A tyrosine on one helix of the BRCT domain of Mesoplasma florum DNA ligase marks the site considered here, a patch of aromatic and aliphatic side chains bordered by acidic residues and a lysine. The binder is a nanobody of 119 residues. All structures and outcomes below come from computational prediction, and none has been measured.

Target: NTESTISEKSFVITGTLSESRDYFKDIIELNNGKVIGSVSKKTDYVLAGENAGSKLTKAEELNVKVINEEEFFAILKGE

Starting nanobody: QVQLQESGGGLVQSGGSLRLSCAASRNILLFKDIGWYRQAPGNQRELVASINYLGRTNYVDSVKGRFTISRDIAENTVYLQMNSLNPEDTAVYYCKGTDISARERKDYWGKGTQVTVSS

The predicted pose of the binder on its target:
Amino acid sequence: NTESTISEKSFVITGTLSESRDYFKDIIELNNGKVIGSVSKKTDYVLAGENAGSKLTKAEELNVKVINEEEFFAILKGE
Amino acid sequence: QVQLQESGGGLVQSGGSLRLSCAASRNILLFKDIGWYRQAPGNQRELVASINYLGRTNYVDSVKGRFTISRDIAENTVYLQMNSLNPEDTAVYYCKGTDISARERKDYWGKGTQVTVSS
């Protein structure tokens, strides 16, 4: 019985990633995470690709953890 | 390290059925897809059926309607139900999983299980 490392964690996805936004959304939700549209103080992660804009600025203002794609997969795999 | 272990192979008469299991040492949702491949003596290893992380399935034409791939996420296991077997299905069947991170392009293979279909 393996618990997901991102269970109950909320993500905002922004910018351009190596796969479609839906690919990452599906992975997050299948592993019991949540994808939300706006950054708030309750957001656990901002998953940021290339050319991330105002959502990245908002994450910095609210002290929300920003991760890239490599960091996301590392977290997901428990590394 | 990631391990895939096949089981369920054996000898069966033509028209019979077998169910293969592929037990993974990692949460199967951490594979972009998991597939069954088979290799008969003297032939290339060929895809039989696959199931992706969303649960969507794909089959080669020669097994459509006869084989069903499925999964049990809680048990980290992928199954291949093989019905209406014929001698042409005789092969070693391998489980292959592709890492969920597309950039790594890392594949994992089991050691295989023999399926022999007699006339």

Residues are numbered sequentially along each chain, not by an antibody scheme. In the starting model, the binder's CDR3 lies across target Y23, I27 and F73 and forms salt bridges with target E69, E70 and K77. CDR2 rests against target Y23, D26 and L30, while CDR1 reaches target E19, Y23, L30 and L76. Each trial alters the working design, the best so far, and is compared with it.

Trial 1 makes the change A102P in CDR3, and predicted affinity increases. Alanine touches only target E19, whereas proline also meets Y23 and F73. Its ring probably fills space beside these aromatics and may stiffen the loop. Elsewhere, binder R26 gains a salt bridge to target E79 and binder L30 reaches target K77, while binder K32 loses its bridge to E19 and most of its contact with Y23. P102 enters the working design.

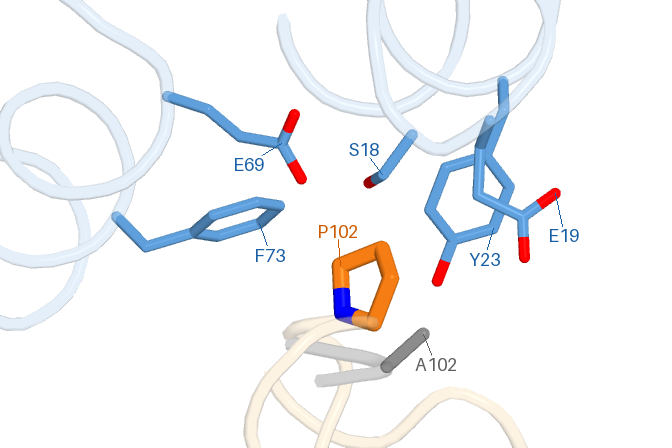
A102P near target E19, Y23 and F73, with the old side chain gray, the new one orange and target residues blue. These views use one predicted model apiece and draw its polar contacts as dashes; the text counts only contacts that most of the models share.

With I100L in trial 2, predicted affinity decreases. Both residues hydrogen-bond through their backbone to target Y23 and lie against I27 and F73, but leucine lacks isoleucine's additional packing against Y23. Where the side chain branches seems to matter in this hydrophobic spot, and I100 stays.

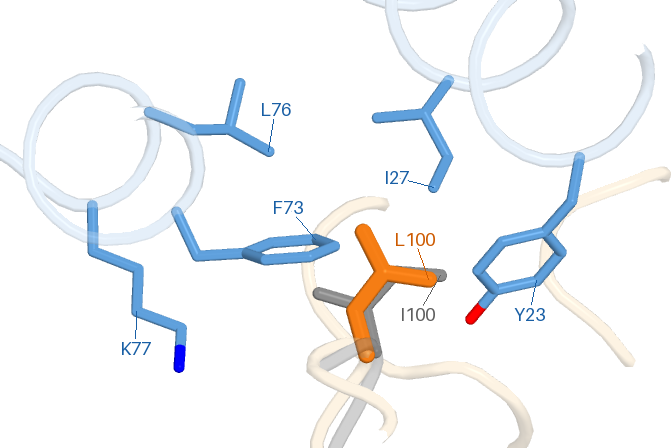
I100L among target Y23, I27 and F73.

Trial 3 tests P102K, and predicted affinity decreases sharply. The model no longer places the nanobody reliably, so lysine's contacts are unknown. A long, charged side chain may fit poorly where proline nestles against target Y23 and F73, even with acidic E19 nearby. Proline is retained.

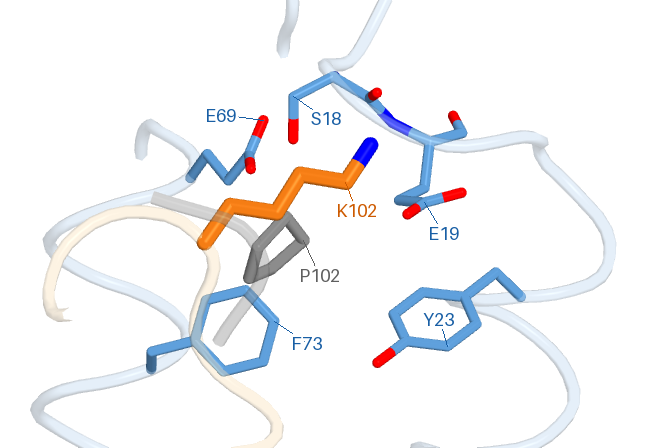
P102K laid onto the earlier design's pose, near target E19, Y23 and F73.

Trial 4 combines K32R, Y53F and K106E, and predicted affinity increases. In CDR1, R32 lies against target Y23, which lysine only grazed. In CDR2, F53 keeps the tyrosine's contacts with target Y23, I27 and L30 and adds D26. Position 106 has no lasting target contact in either form, and binder E104 loses its salt bridge to target K77. Arginine's flat guanidinium group suits an aromatic neighbor, and phenylalanine a largely nonpolar surface, but the gain cannot be assigned to any one change. All three are carried forward.

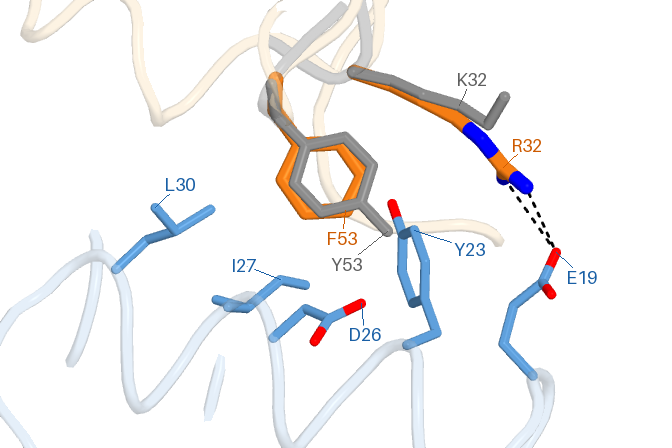
Y53F and K32R with target E19, Y23, D26, I27 and L30.

For L54H in CDR2, trial 5, predicted affinity decreases. Histidine preserves leucine's contact with target D26 and adds a hydrogen bond to it. Such a bond may not repay the cost of drawing polar groups out of water, and leucine remains.

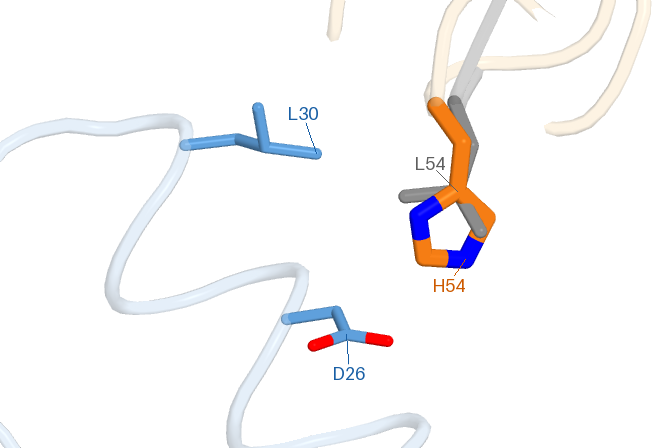
L54H beside target D26 and L30.

Trial 6 introduces N27H in CDR1, leaving predicted affinity essentially unchanged. Asparagine only brushes target N31, and histidine makes no persistent contact, so this position appears peripheral. The working design keeps N27.

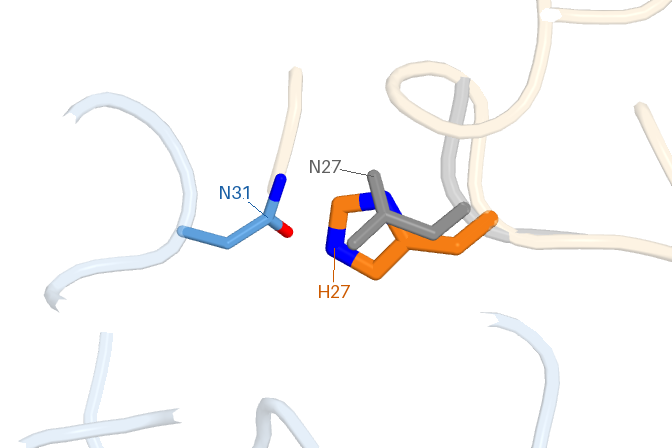
N27H near target N31.

When N52D, D99S and E104D are made together in trial 7, predicted affinity decreases steeply. S99 cannot form aspartate's salt bridge with target K77, and D104 loses glutamate's faint contact with the same lysine. Position 52 stays clear of the target. Binder R32 also leaves target Y23, and neither a new bridge from binder R105 to target E19 nor the separation of binder R26 from the like-charged K77 compensates. Losing the D99 bridge is a plausible cause, though it is not isolated here. The set is discarded.

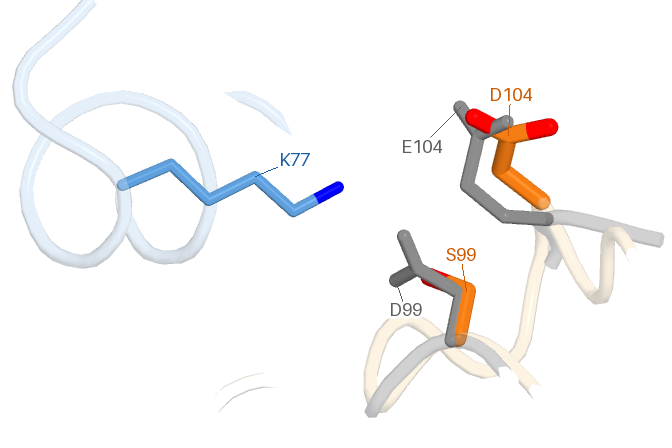
D99S and E104D near target K77.

Trial 8 applies N27L, L30Y and D99Y to the binder, and predicted affinity decreases greatly. No dependable arrangement of the complex emerges. Previously, N27 sat at the margin, binder L30 lay against target L76 and K77, and D99 paired with K77. Two bulky rings might crowd this end of the helix while removing the charge pair, but their effects cannot be separated. None of the changes is kept.

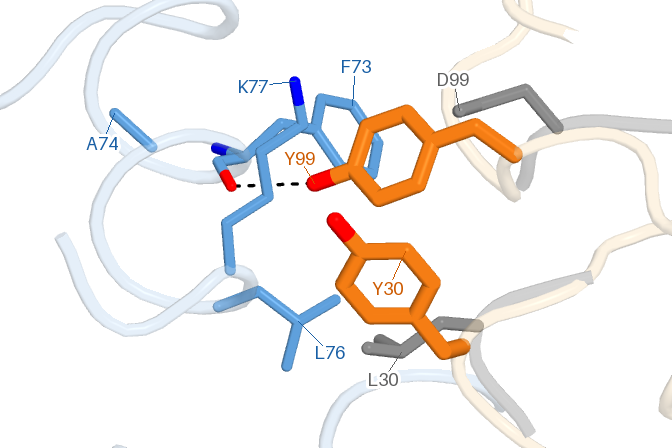
Binder L30Y and D99Y near target F73, L76 and K77.

The CDR3 charge reversal R103E, trial 9, decreases predicted affinity. Arginine makes only fleeting contact with target E69 in this working design, but glutamate puts a negative charge close to it. Repulsion is the likely explanation, and R103 stays.

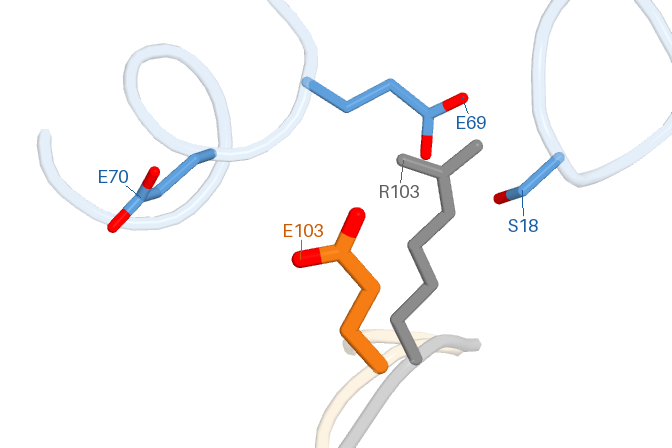
R103E near target S18, E69 and E70.

In trial 10, R32S, L54G and S101F together bring a large decrease in predicted affinity. The binding mode becomes uncertain. The first two changes strip away side chains that rested on target Y23 and D26, while the third puts a large ring where a small serine met target F73. Any of these could contribute, and the working design stands.

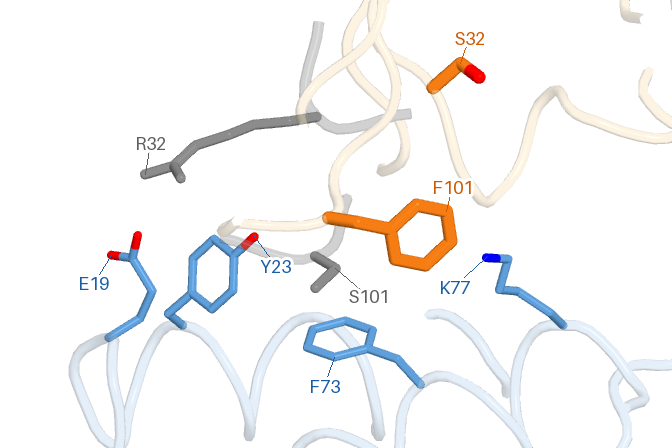
S101F and R32S with target E19, Y23, F73 and K77.

Trial 11 tries L54N, and predicted affinity decreases. Asparagine only skims target D26 and L30, whereas leucine sits firmly against D26. Taken with histidine, this suggests that nonpolar bulk serves better here than a polar partner for the aspartate. L54 is retained.

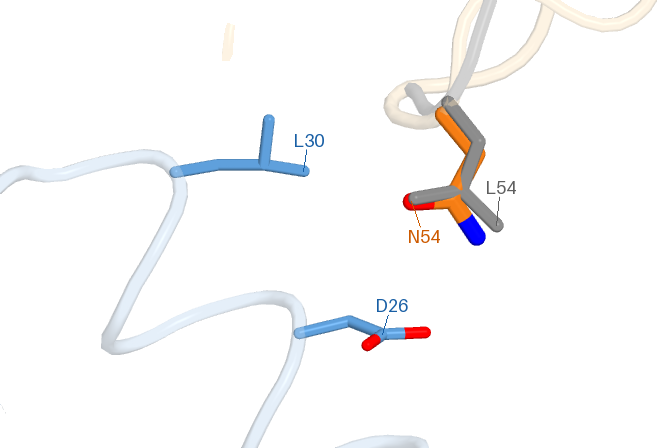
L54N beside target D26 and L30.

With R32S alone, in trial 12, predicted affinity decreases sharply. The model finds no trustworthy placement for the nanobody. Serine is presumably too short to cover target Y23 as arginine does, and it also lacks the positive charge that lysine and arginine offer near E19. This change could by itself account for trial 10, which therefore says little about G54 or F101. Arginine stays.

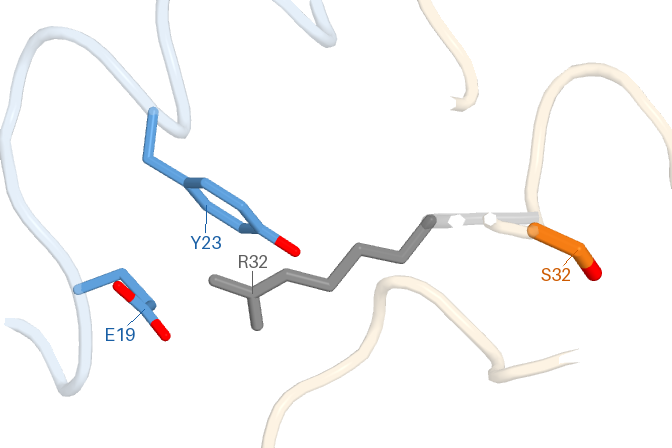
R32S near target E19 and Y23.

Trial 13 makes R103Q, and predicted affinity holds about level. Glutamine replaces arginine's marginal contact with target E69 by a hydrogen bond. Set beside R103E, this suggests that avoiding a negative charge matters more here than supplying a positive one. The change is not adopted.

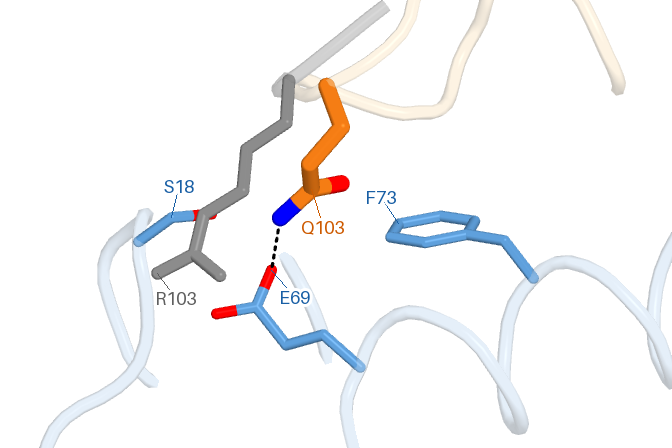
R103Q near target S18, E69 and F73.

For S101D in CDR3, trial 14, predicted affinity increases. Aspartate keeps serine's contact with target F73 but approaches the like-charged E69, which would ordinarily be unfavorable. Meanwhile, binder R103 settles against target E69 and E70. The aspartate may help position that arginine, although its own contacts do not explain the gain. D101 joins the working design.

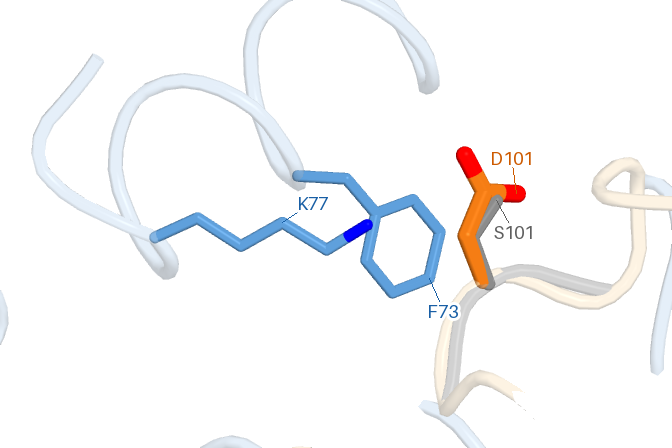
S101D near target F73 and K77.

Trial 15 tests L29F in CDR1, with no appreciable shift in predicted affinity. Phenylalanine keeps leucine's contact with target L30 and extends to N1. Binder R26 trades its proximity to the charge of target K77 for a hydrogen bond to that residue's backbone, and binder R32 forms a salt bridge with target E19. The contacts do not show why these additions bring no benefit. L29 remains.

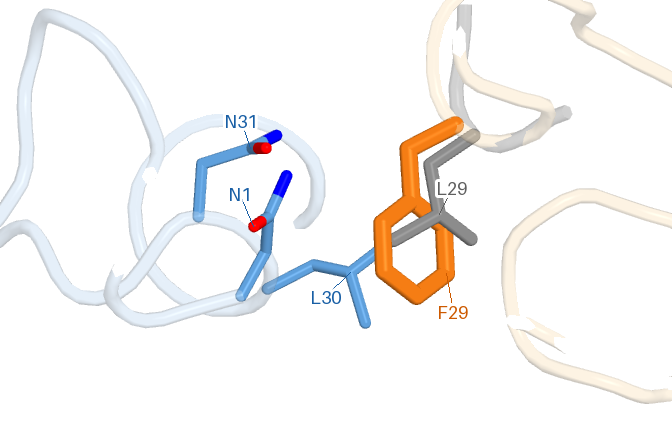
L29F beside target N1, L30 and N31.

With D101R in trial 16, predicted affinity decreases steeply. Arginine still touches target F73 and reaches E79 to form a salt bridge, but it also presses against the positively charged K77. Binder R103 loses its hold on target E69 and E70. Repulsion and the disturbed loop probably outweigh the new bridge, and the change is dropped.

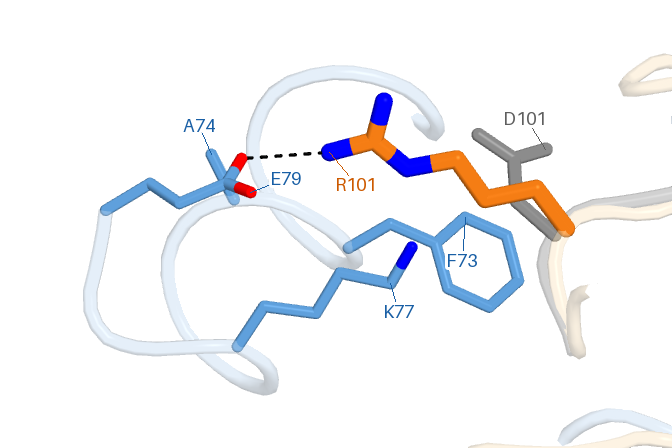
D101R near target F73, K77 and E79.

Trial 17 introduces D101Y, and predicted affinity decreases. Tyrosine lies against target E69 and F73 without aspartate's charge conflict, yet binder R103 again comes away from E69 and E70. Both larger replacements thus lose the packing that accompanies aspartate, suggesting that a short acidic residue suits the loop better. D101 is kept.

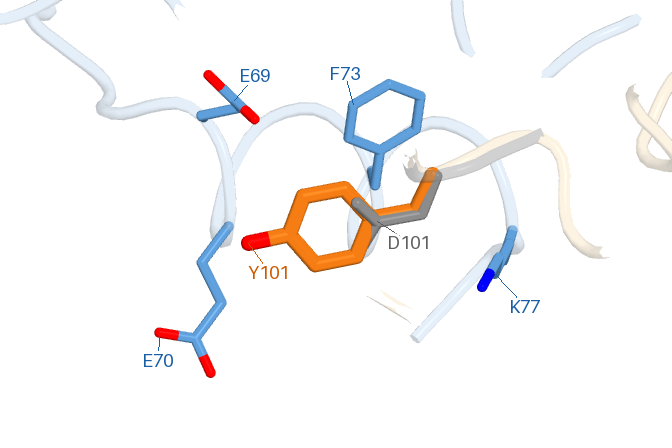
D101Y among target E69, E70, F73 and K77.

The change D99E in CDR3, trial 18, decreases predicted affinity. Both acids form a salt bridge with target K77, so the contacts offer no clear reason. Glutamate's extra methylene may make the pairing less well aligned or more costly to hold in place. Aspartate stays.

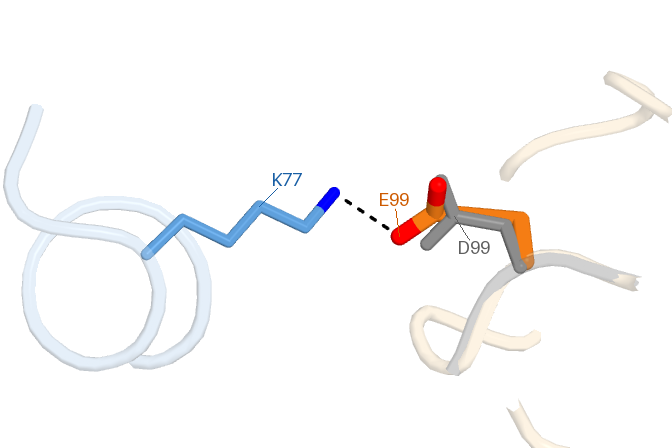
D99E beside target K77.

The best design overall is the one from trial 14, carrying K32R, Y53F, S101D, A102P and K106E. Its predicted affinity is far higher than that of the starting nanobody, and its interface is modelled with confidence.

Final nanobody: QVQLQESGGGLVQSGGSLRLSCAASRNILLFRDIGWYRQAPGNQRELVASINFLGRTNYVDSVKGRFTISRDIAENTVYLQMNSLNPEDTAVYYCKGTDIDPREREDYWGKGTQVTVSS

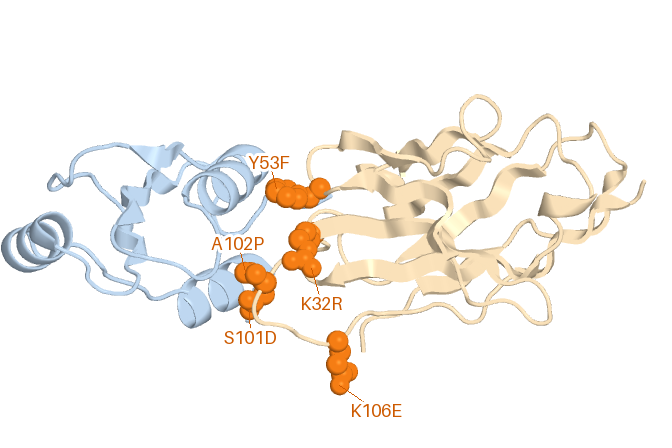
The final complex, with the target pale blue, the binder pale orange and side chains that differ from the start as orange spheres.

For this target, the predictions favor close coverage of Y23, I27 and F73. In the binder, that means isoleucine at 100, with its backbone hydrogen bond to Y23, a compact proline at 102, and a long basic residue such as arginine at 32. An aromatic ring at 53 spans target Y23, D26, I27 and L30, although phenylalanine's advantage over tyrosine is not isolated. Beside it, leucine at 54 is preferred to the polar residues tried. Binder L29 and L30 extend the nonpolar contact to target L30 and L76.

Around this center, the predictions favor aspartate at binder 99 to pair with target K77, aspartate at 101 next to F73, and arginine at 103 toward E69 and E70, where glutamine was comparable before D101 was introduced. Histidine at 27 and phenylalanine at 29 are tolerated without gain. The changes to avoid are shortening 32 to serine, placing lysine at 102, enlarging 101 or making it positive, and putting an acid at 103. Even the conservative changes I100L and D99E decrease predicted affinity, so side-chain shape appears to count alongside charge and polarity.